The binder covers a largely helical surface of a PqqD family protein, where nonpolar and aromatic side chains lie among charged residues and flanking loops. It is a 68-residue minibinder that meets this surface with its first helix, its third helix and its C-terminal tail. All structures and binding effects here are computed, and none is an experimental result.

Target sequence: MDKTQYFYRTAIFTRKDNQVSLVDIEKPDDTTPMEDWMAIVVSLADGRHTVNELIAYMGSQYRSAPQELEDTLHSVLERLQEGKIVQLSEQAVELPYYLAEPIESLDIEKAKKLIKEDGYIHH

Starting binder: DFLEDYELFREAFEILKKERINGKDKKLYFEAVKEILKNKKIKKNSKRYRFIIEMFKLEYMFEYGPLN

Co-folded model of the target and the binder:
Amino acid sequence: MDKTQYFYRTAIFTRKDNQVSLVDIEKPDDTTPMEDWMAIVVSLADGRHTVNELIAYMGSQYRSAPQELEDTLHSVLERLQEGKIVQLSEQAVELPYYLAEPIESLDIEKAKKLIKEDGYIHH
Amino acid sequence: DFLEDYELFREAFEILKKERINGKDKKLYFEAVKEILKNKKIKKNSKRYRFIIEMFKLEYMFEYGPLN
């Protein structure tokens, strides 16, 4: 994985009571709660951070970063990319409205309209 | 399927918590994880197995690593 690439989310998310979850805007009660490490990945996936910056942020949580951290993050990011939860880009990405903020911050009717116009599909 | 793999990870993690296996012994922790996956009939060295193991590695680092 090229660590200089930006990563960005391609799944809609919620942030409720400090719990990050993946959600389908058409089925708002059907959420996929995320563990804390995944919540950090999803939160930093705003199109303005590189894979290197993710690794650095995760490593900064420790007095001495675990040696396996980088390789494990690469494996997880590859799987998230396969699942269309994140994507990689050579350049910084400006996210569409419905991916830029958690669903609680969105005008739902505006978001649904833009989702339909863009052809976004929940995976 | 990512969501299917992730749900299997969560089920395995709930079993691990119910059995009160903590992370003070890293070897014991991952032996328990592997036994749970075996009991769920997840084929060793499959793509699914490897991904769930990687998720547990991150979970372990976050729960029991030398945090600031």

Each variant is compared with its parent, the best design up to that point.

The first, p.Phe2Leu, is predicted to destabilize the complex. Binder Phe2, at the start of helix 1, rests against the target's Met38, Leu80 and Ile85. Leucine keeps Leu80 and Ile85 and adds target Gly83, but it misses Met38, and binder Leu3 leaves target Thr32. The smaller side chain probably fills this nonpolar patch less completely.

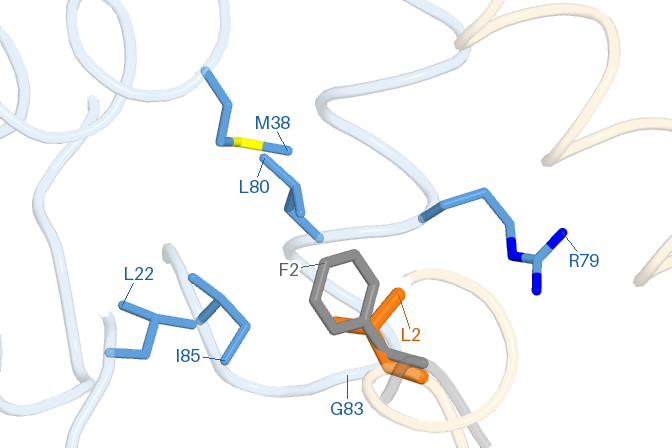
The p.Phe2Leu site, with the old side chain in gray, the new one in orange and target residues, including Met38, Leu80 and Ile85, in blue. Here and below, any dashes link polar atoms that lie close in one sampled model; a bond that most other predictions lack is treated as absent in the text.

For p.Phe2Asn, the predicted effect is strongly negative. The binder can no longer be placed with confidence, so there are no reliable new contacts to inspect. A small polar amide is presumably a poor stand-in for a phenyl ring among methionine, leucine and isoleucine side chains.

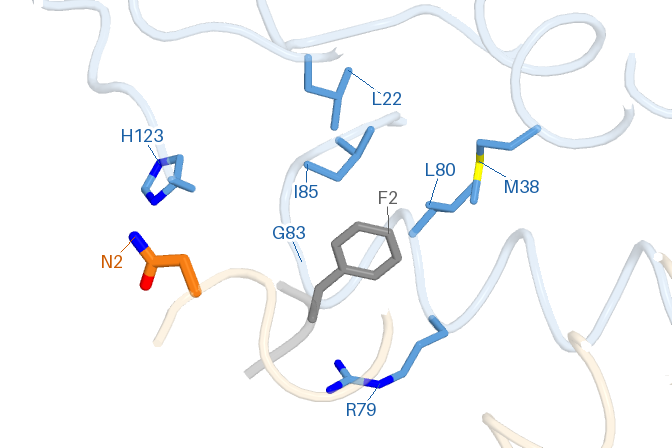
The p.Phe2Asn variant laid onto the parent's pose, near target Met38, Leu80 and Ile85.

One turn along helix 1, p.Tyr6Ile is predicted to be highly deleterious, and the binding pose becomes uncertain. Binder Tyr6 lies against target Thr32 and Met34 and hydrogen-bonds to the backbone of target Glu35. Isoleucine has neither the ring nor the hydroxyl, and either loss could be responsible.

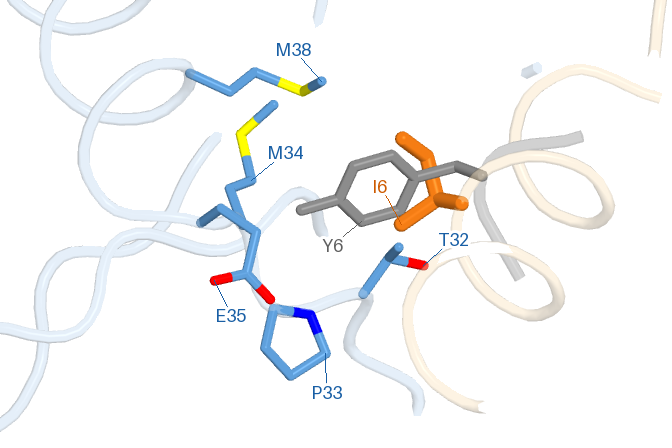
The p.Tyr6Ile site beside target Thr32, Met34 and Glu35.

With p.Glu54Asn, in helix 3, the modelled interaction gets weaker. The glutamate touches target Thr72 and Ser75, while asparagine stays on Thr72 and hydrogen-bonds to Ser75. That looks like a fair trade, and the cost may lie farther away: binder Pro66 loses its backbone hydrogen bond with target Arg63, and binder Leu67 comes off target Gln61 and Tyr62.

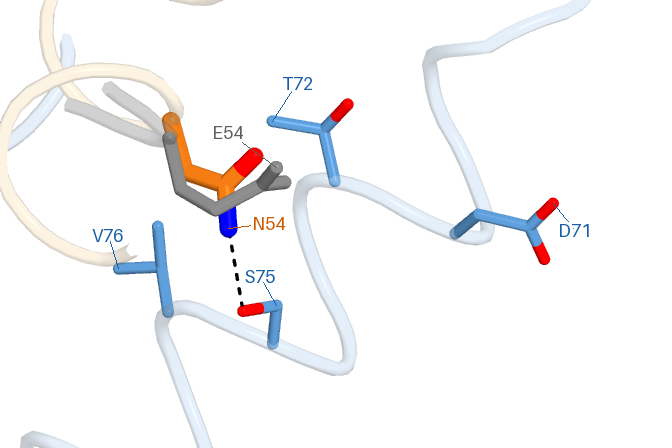
The p.Glu54Asn site with target Thr72 and Ser75.

At the tip of the tail, p.Asn68Gln is inferior by the score. Binder Asn68 hydrogen-bonds to the target backbone from Ser60 through Arg63, whereas glutamine only leans on Arg63, and nearby backbone bonds between the chains disappear too. Both side chains end in an amide, which suggests that the extra methylene puts it out of register with the loop.

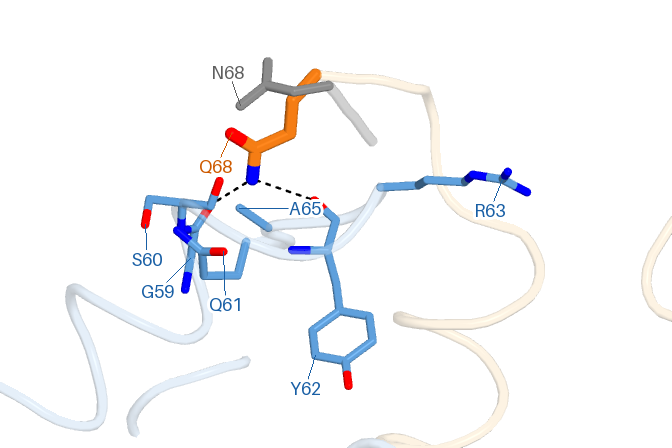
The p.Asn68Gln site along target Ser60, Gln61, Tyr62 and Arg63.

Back in helix 1, p.Phe2Asp is predicted to destabilize the complex severely. No trustworthy pose emerges. Putting a carboxylate where the ring meets target Met38, Leu80 and Ile85 would likely cost both nonpolar packing and the energy of stripping water from a charge.

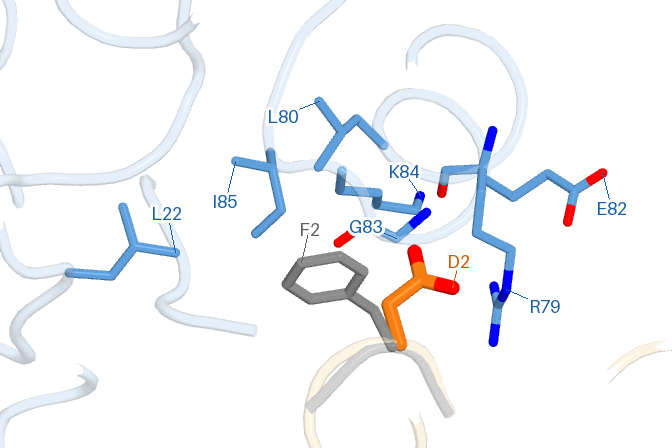
The p.Phe2Asp variant superimposed on the parent's pose, with target Leu22, Leu80 and Ile85.

The modelled interaction gets much weaker with p.Glu54Thr, and the binder's placement is again in doubt. Threonine branches close to the backbone and suits a helix less well than glutamate. Like asparagine, it is also shorter, so both reach and helix preference may matter opposite target Thr72 and Ser75. The starting design is still the parent.

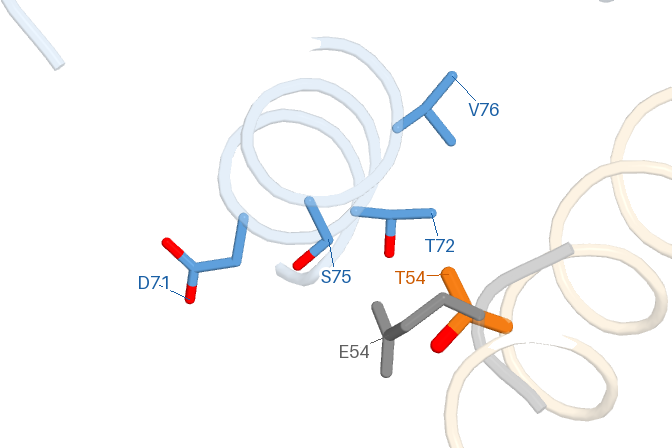
The p.Glu54Thr site facing target Thr72, Ser75 and Val76.

In the tail, p.Leu67Lys is predicted to be beneficial, and this variant becomes the parent. Lysine preserves leucine's contact with target Tyr62 and its backbone hydrogen bond to target Arg63, while dropping the contact with target Gln61. These contacts do not explain the gain, although a long chain with a charged tip can combine packing with exposure to water.

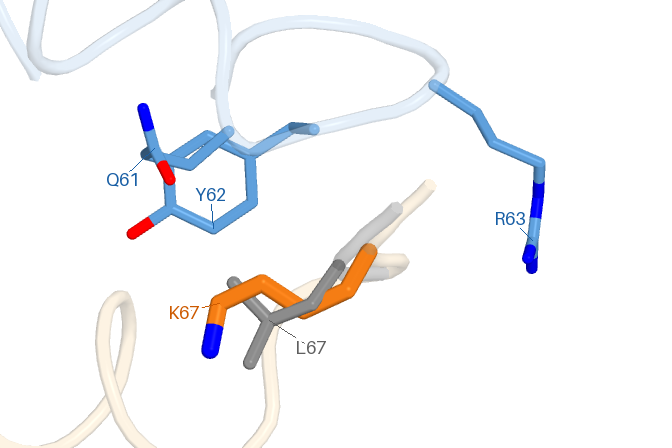
The p.Leu67Lys site with target Gln61, Tyr62 and Arg63.

At the same position, p.Lys67Ser has a strongly negative predicted effect. Serine only grazes target Arg63, without the backbone bond or the packing against target Tyr62. Binder Asn68 also loses its hold on target Gln61 and its packing against Arg63. A longer side chain, whether leucine or lysine, seems to help keep the tail seated.

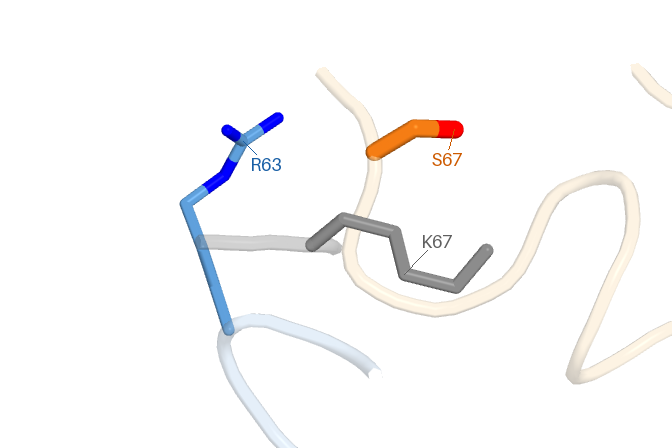
The p.Lys67Ser site near target Arg63, with the parent laid onto the variant's pose.

Near the end of helix 3, p.Phe62Leu is far inferior by the score. Binder Phe62 sits against target Asp36, Trp37 and Ile40, and leucine falls short of Ile40. Target Trp37 also loses its contact with binder Phe9 and its hydrogen bond with binder Glu59. The large ring may both fill this site and steady the interface around the tryptophan.

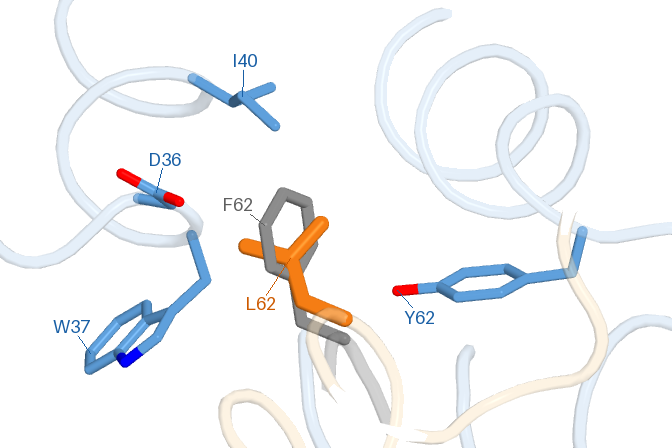
The p.Phe62Leu site among target Asp36, Trp37, Ile40 and Tyr62.

The substitution p.Gly65Glu is predicted to be deleterious. Binder Gly65, in the loop after helix 3, hardly reaches target Tyr62. Glutamate gains a hydrogen bond to target Ser64, but binder Met61 and Phe62 lose their backbone bonds to that tyrosine, and Met61 leaves target Pro66. The new bond apparently does not repay those losses.

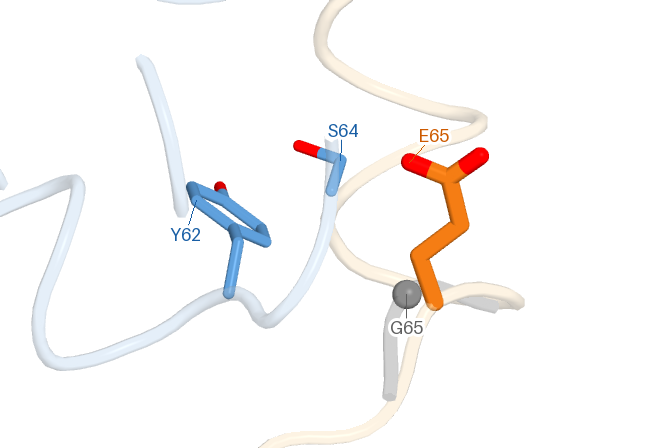
The p.Gly65Glu site with target Tyr62 and Ser64.

With p.Glu59Gln, the modelled interaction gets stronger, and the substitution is carried forward. Binder Glu59, in helix 3, hydrogen-bonds to target Trp37 but sits close to another negative charge, target Glu35. Glutamine has almost the same shape, keeps the bond and now rests against Glu35. Relief of charge repulsion is the likely reason.

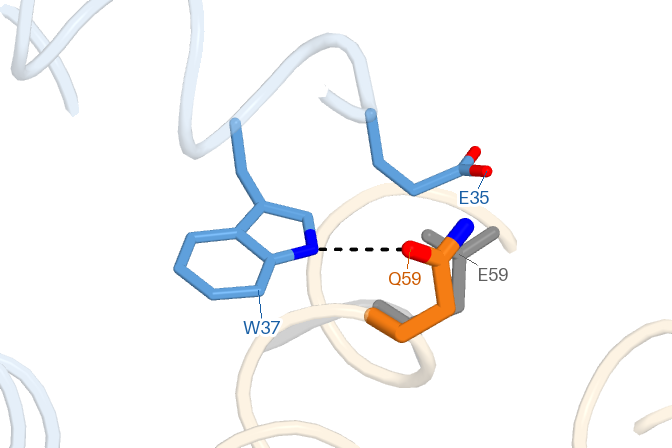
The p.Glu59Gln site beside target Glu35 and Trp37.

Two residues along, p.Met61Val is predicted to destabilize the complex greatly. The binder's methionine stretches across target Pro66, Glu68 and Leu69. Valine touches target Tyr62 and Pro66 and retains the backbone bond to Tyr62, but loses Glu68 and Leu69. A short, branched side chain probably cannot span this surface, however hydrophobic it is.

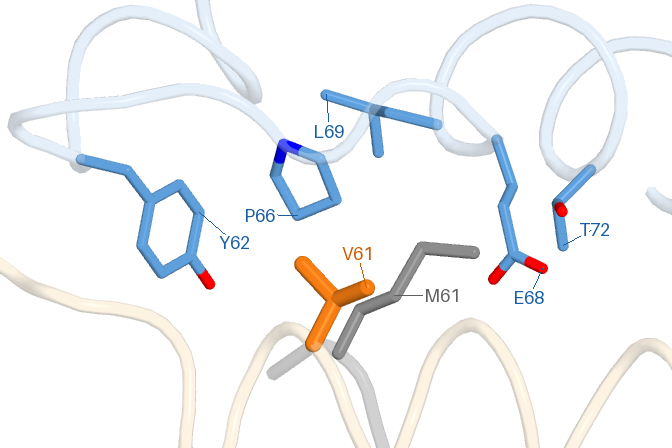
The p.Met61Val site with target Tyr62, Pro66, Glu68 and Leu69.

The predicted effect of p.Gly65Leu is positive, making this variant the new parent. Where glycine offers almost no contact, leucine settles against target Tyr62 and Pro66, and binder Lys57 also meets target Thr72. Set beside the glutamate result, this suggests that the site rewards nonpolar surface against the two rings more than added size alone.

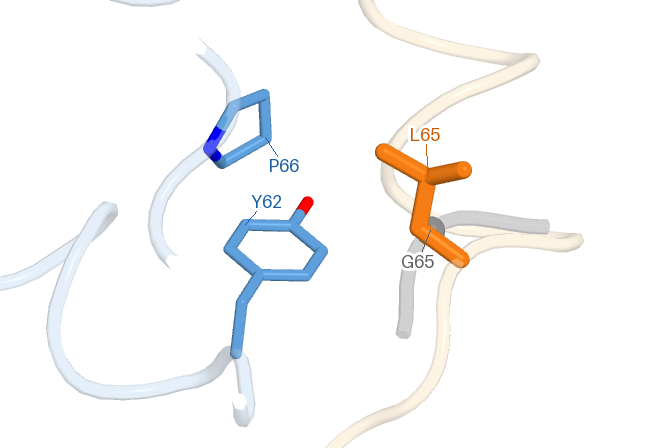
The p.Gly65Leu site next to target Tyr62 and Pro66.

Enlarging that side chain with p.Leu65Phe is predicted to be roughly neutral, so leucine stays. Phenylalanine contacts the same target residues, Tyr62 and Pro66. Elsewhere the changes may cancel: for example, target Glu68 gains a salt bridge with binder Lys57 but loses contact with binder Met61.

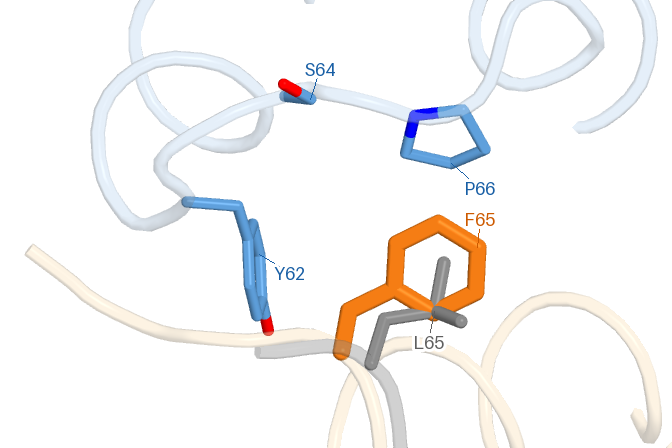
The p.Leu65Phe site with target Tyr62, Ser64 and Pro66.

Earlier in helix 3, p.Lys47Arg is about level with the parent by the score and is not kept. Either side chain forms a salt bridge with target Glu82 while lying near the like charge of target Arg79. The variant adds a backbone hydrogen bond to Arg79, but the charge pattern is unchanged, which may be why it makes so little difference.

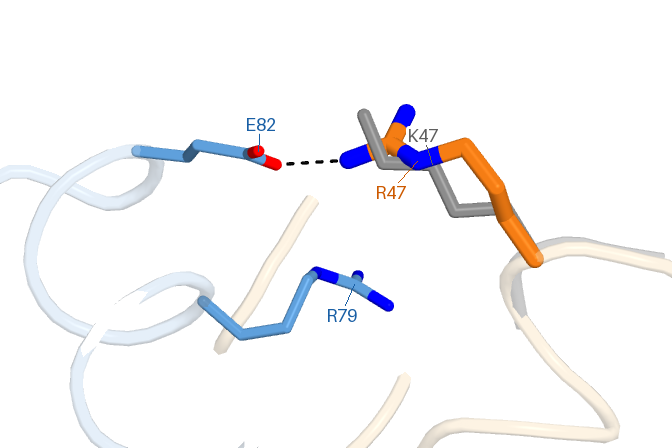
The p.Lys47Arg site near target Arg79 and Glu82.

The substitution p.Phe62Trp is predicted to stabilize the complex and is retained. Tryptophan keeps the packing against target Asp36, Trp37 and Ile40, extends to target Gln61 and hydrogen-bonds to Asp36. Hydrogen bonds also appear between binder Glu54 and target Ser75, and between binder Gln59 and target Glu35. The indole, with its broad face and NH donor, seems well matched to a site that is part nonpolar and part acidic.

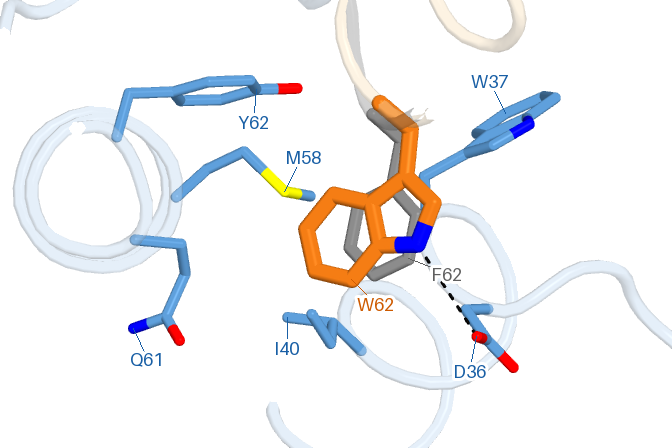
The p.Phe62Trp site among target Asp36, Trp37, Ile40 and Gln61.

The best design overall is p.Glu59Gln + p.Phe62Trp + p.Gly65Leu + p.Leu67Lys. It is far superior to the starting binder by the score, and its interface is predicted with confidence.

Final binder: DFLEDYELFREAFEILKKERINGKDKKLYFEAVKEILKNKKIKKNSKRYRFIIEMFKLQYMWEYLPKN

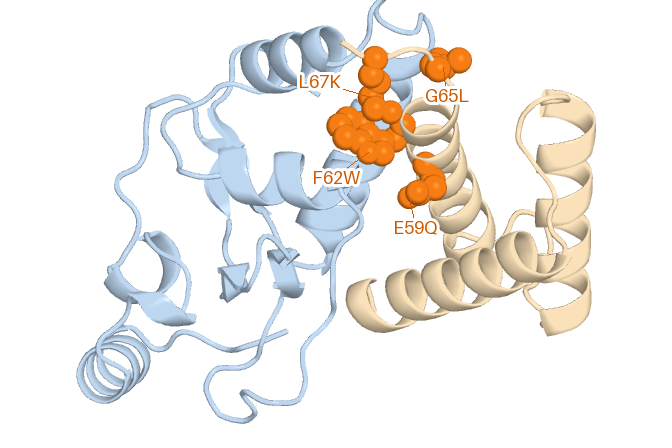
The whole final complex, with the target in pale blue, the binder in pale orange and the substituted side chains as orange spheres.

Against this target, the predictions favor large side chains at the main packing sites. Helix 1 does best with Phe2 on the target's Met38, Leu80 and Ile85, and with Tyr6 along the target loop from Thr32 to Glu35. Helix 3 does best with a long, flexible Met61 and a large aromatic at position 62, preferably tryptophan. Binder Phe51, Met55 and Leu58 also line the modelled interface, and binder Asp5 pairs with target Arg79, though these positions are untested.

Around that core, the predictions favor a binder with glutamate at 54, a neutral amide at 59 and leucine or phenylalanine at 65, followed by lysine at 67 and asparagine at 68 against the target's loop. Either lysine or arginine serves at 47. They disfavor smaller or polar replacements for the binder's aromatic anchors, shorter side chains at 54, 61 and 67, a longer amide at 68, and a negative charge at 59 or 65.